# Substitutions in an antibody Fv against a peptidoglycan-binding protein

The target was a bacterial peptidoglycan-binding domain-containing protein.

Target sequence: AQAPHPKAEPVSLNGAAKPASRDLIAKIQQGLINIAYADVKVDGVAGQQTRNAIRAFEKHYRLPETGEPSEAVLKKLKSIGAL

Starting heavy (HC) and light (LC) chains, each numbered sequentially: VH: DVQLQESGPSLVKPSQTLSLTCSVTGDTFHHPNHSWIRKFPGNRLEYMGYVNEGDFHPYNPSLKSRISITRDTSKNQYYLDLNSVTTEDTATYYCANAYSPYWGQGTLVTVSA VL: DIVLTQSPATLSVTPGNSVSLSCRASQSVQDFIHWYQQKSHESPRLLIKAFLTMISGIPSRFSGSGSGTDFTLSINSVETEDFGMYFCQQRRQVAQTFGGGTKLEIK

All structures and binding effects were computed rather than measured, and may be mistaken.

## Design 1: HC N33T+E53P+G54L+Y99Q

These substitutions spanned all three HC binding loops. The original contacts were unknown because the starting Fv could not be placed reliably.

The variant was predicted to bind more tightly and became the reference, the best design so far. HC T33 packed against target I35 and hydrogen-bonded to its backbone. HC P53 met target H60, HC L54 met target Y37 and A56, and HC Q99 met target I35 and G81. Added nonpolar contact probably helped, although no substitution could be credited alone.

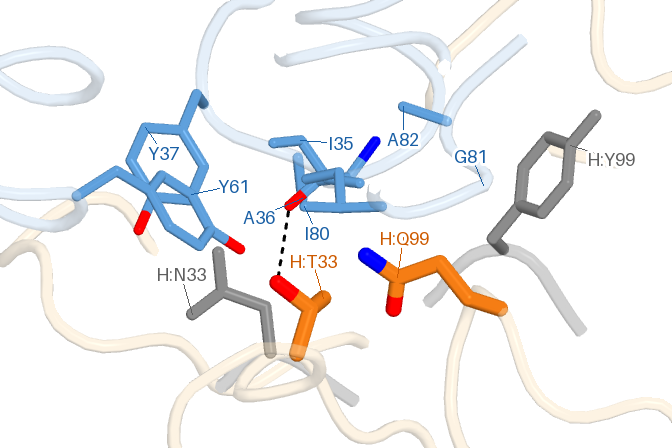
HC Y99Q and N33T, with old side chains gray, new ones orange, and target residues, including I35, Y61 and I80, blue. Throughout, dashed lines are the polar contacts of just the one model drawn; a bond that most other predictions lack is treated as absent in the text.

## Design 2: LC R91T

In the third LC loop, R91 hydrogen-bonded to target Q30 through its backbone and to the target N34 backbone through its side chain.

Weaker binding was computed, and the reference stood. No reliable pose emerged, but threonine was probably too short to reach target N34.

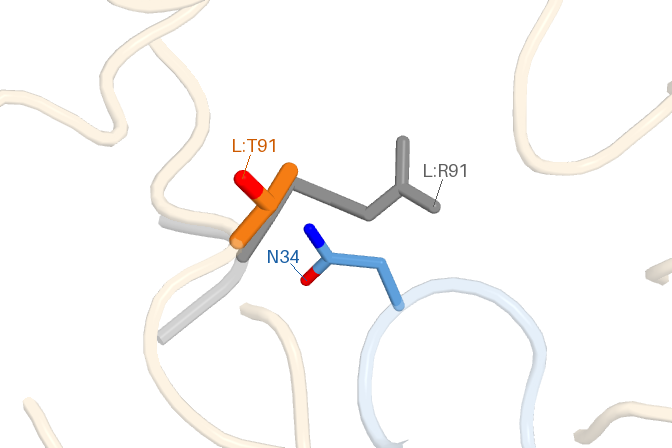
LC R91T beside target N34.

## Design 3: LC R92I+V94T

In the same loop, LC R92 packed against target V42, and LC V94 against target I33 and D39.

This variant was expected to bind less tightly than the reference and was dropped. Its placement was uncertain, leaving the cause unresolved.

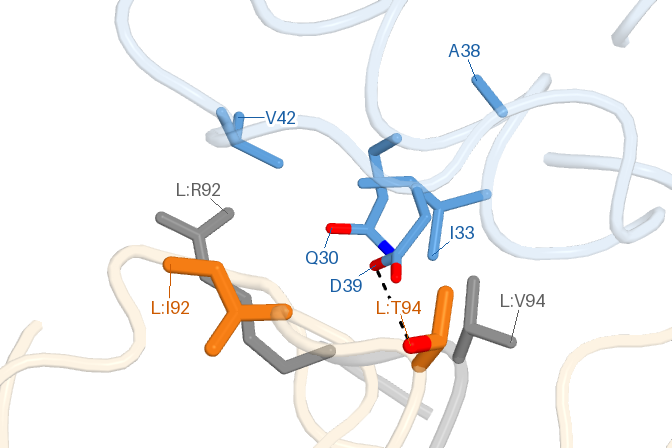
LC V94T and R92I near target I33, D39 and V42.

## Design 4: HC H30V

HC H30, in the first loop, hydrogen-bonded through its backbone to target Y61.

The modelled complex was weaker than the reference, with no dependable pose. Valine retains the backbone groups, so the loss may have reflected the missing ring or an altered loop shape.

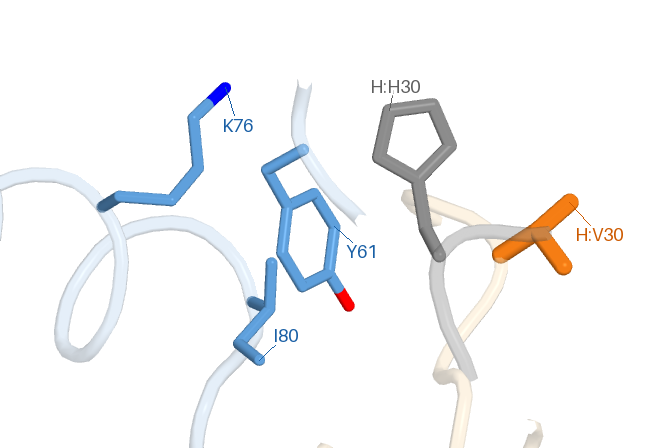
HC H30V near target Y61, K76 and I80.

## Design 5: HC A98Y + LC Q93V

Both residues lay in third loops, where HC A98 grazed target N34 and LC Q93 grazed target I33.

The calculation gave weaker binding and no settled pose, so neither substitution was kept. Tyrosine may have crowded the space around HC 98, but its effect was not isolated.

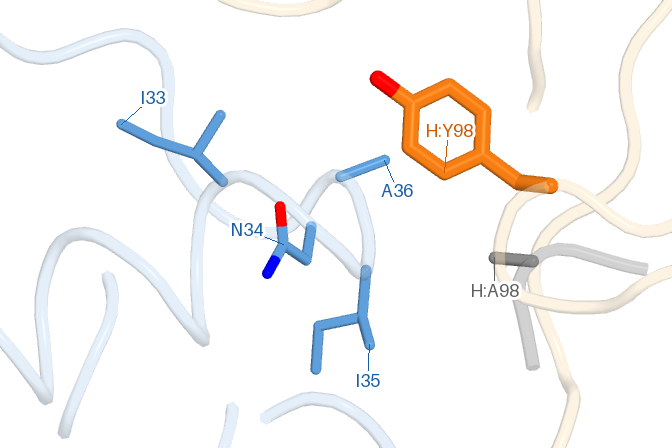
HC A98Y beside target I33, N34 and I35.

## Design 6: LC F32A+R92I

LC F32, in the first loop, rested against target Q30, while LC R92 rested against target V42.

This variant was predicted to bind more tightly and became the reference. LC A32 only brushed target Q30, and LC I92 kept the contact with target V42, a natural nonpolar partner. LC Q30 gained packing and a hydrogen bond at target V42, and framework residue LC K49 reached target L83. Removing the ring may have let the LC settle closer. R92I had also appeared in design 3, so its presence alone did not decide the outcome.

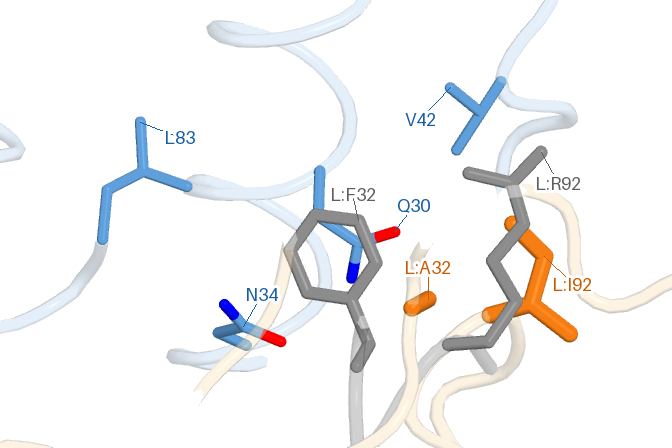
LC R92I and F32A near target Q30, N34, V42 and L83.

## Design 7: LC Q30L+V94T

LC Q30 packed against target V42 and hydrogen-bonded to its backbone. LC V94 touched target I33, A36 and D39.

The predicted complex was far weaker than the reference and had no reliable pose. Leucine cannot make the glutamine's hydrogen bond, and threonine makes a packing site more polar, so either could have contributed.

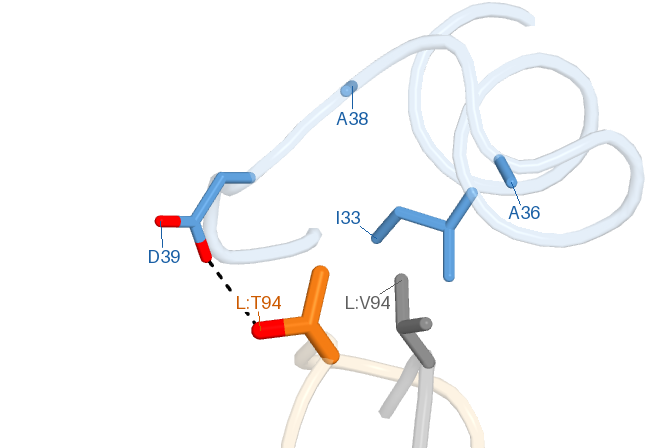
LC V94T among target I33, A36, A38 and D39.

## Design 8: HC Q99M + LC Q30I+A32Q+R91Y

HC Q99 packed against target I35 and I80 and hydrogen-bonded to target Y61 and the I80 backbone. LC Q30 bonded to target V42, LC A32 skimmed target Q30, and LC R91 bonded to target Q30 and N34.

Much weaker binding was computed, and the set was discarded. The Fv could not be placed with confidence. Replacing several hydrogen-bonding side chains at once was a plausible cause.

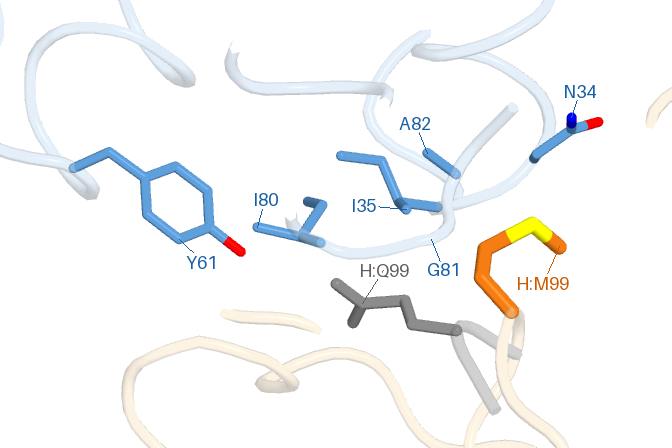
HC Q99M near target I35, Y61 and I80.

## Design 9: LC R91I

LC R91 still linked target Q30 and N34 through hydrogen bonds.

The isoleucine variant was expected to bind far less tightly than the reference, which was retained. The backbone bond to target Q30 survived, but the bond to target N34 disappeared. HC Q99 also lost its bond to target Y61, and LC V94 its packing on target I33, suggesting that the arginine helped position both chains.

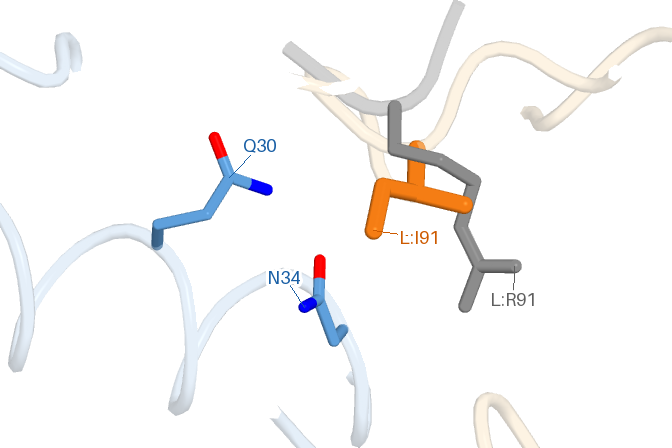
LC R91I beside target Q30 and N34.

## Design 10: LC D31T

LC D31, in the first loop, made no persistent contact with the target.

The modelled complex was tighter, and this design became the reference. LC T31 made no persistent contact either, so direct interactions did not explain the gain. Removing a negative charge or changing the loop's preferred shape may have helped.

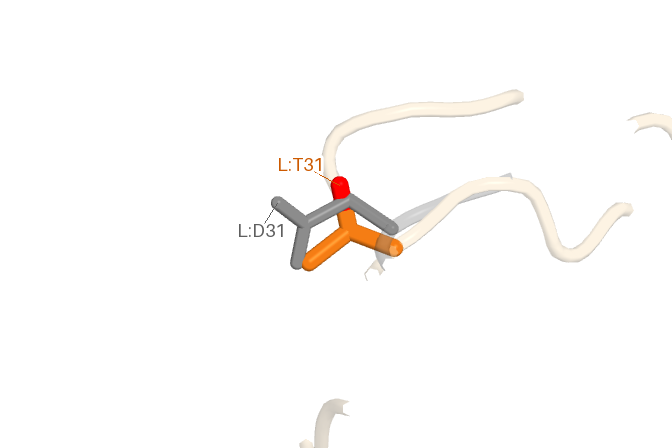
LC D31T, with no target residue close enough to be drawn.

## Design 11: LC R91T

This substitution recurred in the new reference, where LC R91 still bonded to target Q30 and N34.

Computed binding was weaker, and arginine was retained. LC T91 kept only the backbone bond to target Q30. Its hydroxyl did not replace the bond to target N34, suggesting that reach mattered as well as polarity.

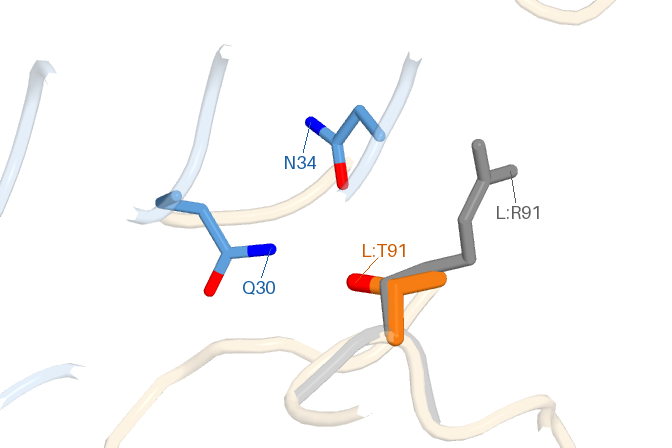
LC R91T near target Q30 and N34.

## Design 12: HC A98L + LC V94T

HC A98 lightly touched target N34 and G81, and LC V94 packed against target I33 and D39.

This variant was predicted to bind far less tightly than the reference and was set aside. LC T94 kept its packing and added a hydrogen bond to target D39, but HC L98 found no stable contact and the pose shifted. HC H30 lost its packing on target Y61 and I80, and HC Y50 its bond to the target N34 backbone. The larger leucine may have displaced the Fv, although threonine could have shared responsibility.

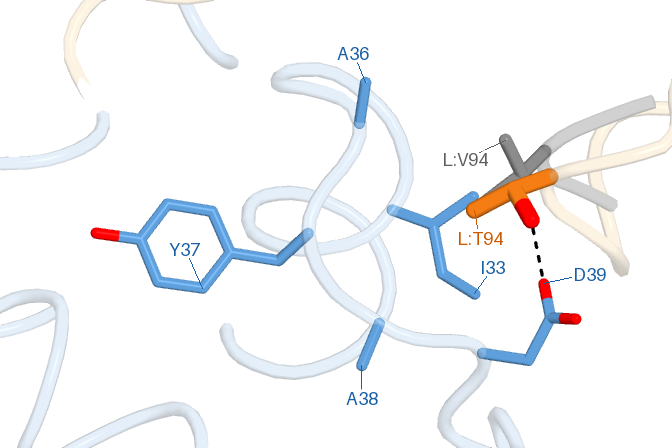
LC V94T near target I33, A36 and D39.

## Design 13: HC H31D

HC H31, in the first loop, made only glancing contact with target I80.

The predicted complex was much weaker, leaving the reference unchanged. HC D31 grazed target Y61 instead. New contacts formed with target I35, Q30 and N34, but HC F29 lost its backbone bond to target H60 and its packing on target R62, and HC H30 left target I80. Histidine therefore probably supported its neighbors in a way that the smaller, charged aspartate could not.

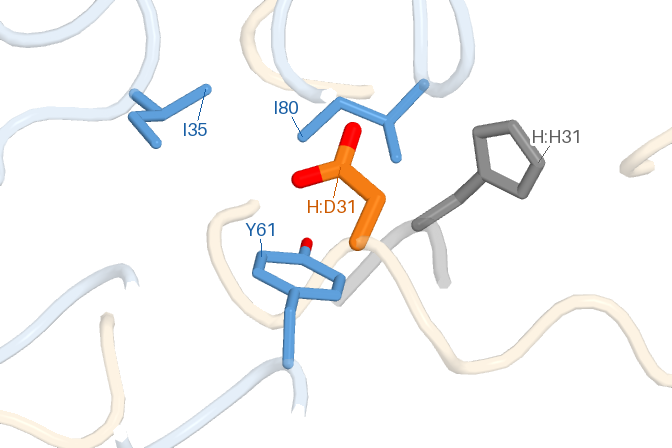
HC H31D near target I35, Y61 and I80.

## Design 14: LC V94T+Q96R

LC V94 packed against target I33 and D39, while LC Q96, in the same loop, had no lasting target contact.

The calculation gave far weaker binding, and the pair was dropped. LC T94 bonded to target D39 but left I33, and LC R96 bonded to the target I33 and N34 backbones. HC H31 and P32 gained contacts, but HC Y50, N52 and Q99 lost hydrogen bonds to target N34, I35 and Y61, respectively. The new bonds apparently did not compensate for those they displaced.

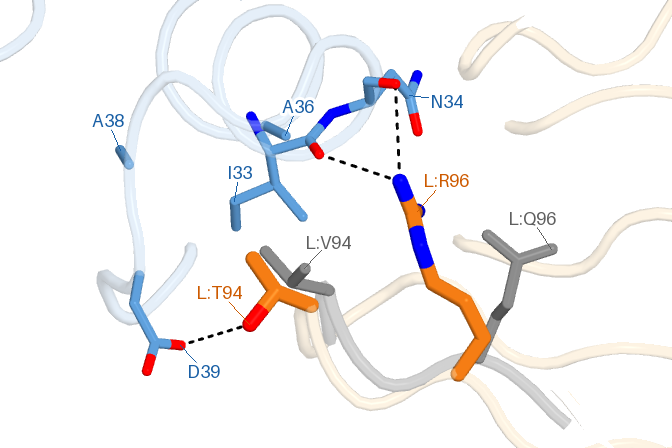
LC V94T and Q96R near target I33, N34 and D39.

## Design 15: LC R91L

LC R91 bonded to target Q30 through its main chain and to target N34 through its side chain.

The leucine variant was expected to bind far less tightly than the reference and was not kept. Only the bond to target Q30 remained. As with threonine and isoleucine, losing the bond to target N34 was the likely cause.

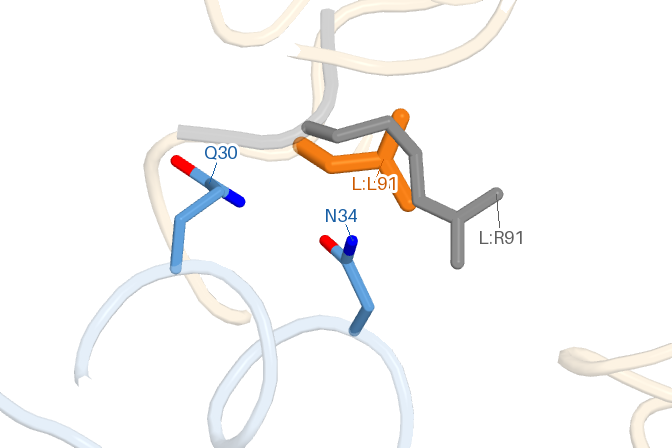
LC R91L beside target Q30 and N34.

## The final design and the target's preferences

Design 10 was the best overall, carrying HC N33T+E53P+G54L+Y99Q and LC D31T+F32A+R92I. It was predicted to bind far more tightly than the starting Fv, although confidence in its interface was only moderate.

Final sequences: VH: DVQLQESGPSLVKPSQTLSLTCSVTGDTFHHPTHSWIRKFPGNRLEYMGYVNPLDFHPYNPSLKSRISITRDTSKNQYYLDLNSVTTEDTATYYCANAQSPYWGQGTLVTVSA VL: DIVLTQSPATLSVTPGNSVSLSCRASQSVQTAIHWYQQKSHESPRLLIKAFLTMISGIPSRFSGSGSGTDFTLSINSVETEDFGMYFCQQRIQVAQTFGGGTKLEIK

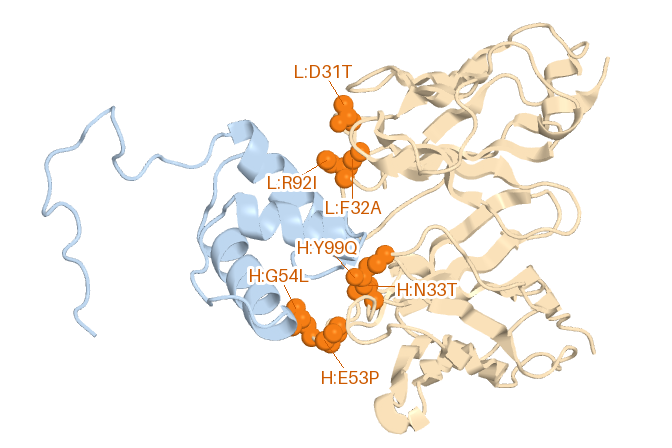
The final complex, with the target pale blue, the Fv pale orange, and side chains that differ from the start as orange spheres.

The predictions favored side chains able to hydrogen-bond to the target's backbone. The clearest case was the long arginine at LC 91, which reached target N34. HC Y50 and N52 bonded along target N34 to A36, HC Q99 to target I80 and the Y61 side chain, LC Q30 to target V42, and LC K49 to target L83.

Packing surrounded these bonds. Rings at HC F29 and H30 covered target H60 to R62, while HC T33, P53, L54 and F56 met target I35, H60, Y37 and A36, respectively. LC F51 lay against target K27, Q30 and L83, and branched nonpolar residues at LC 92 and 94 met target V42 and I33. Threonine was favored over aspartate at LC 31, and alanine at LC 32 was favored together with isoleucine at LC 92.

The predictions argued against shorter side chains at LC 91, valine at HC 30 and aspartate at HC 31. Bulky residues at HC 98 and threonine at LC 94 appeared only in designs predicted to bind more weakly, although neither was tested alone. New hydrogen bonds did not rescue designs that lost established contacts elsewhere.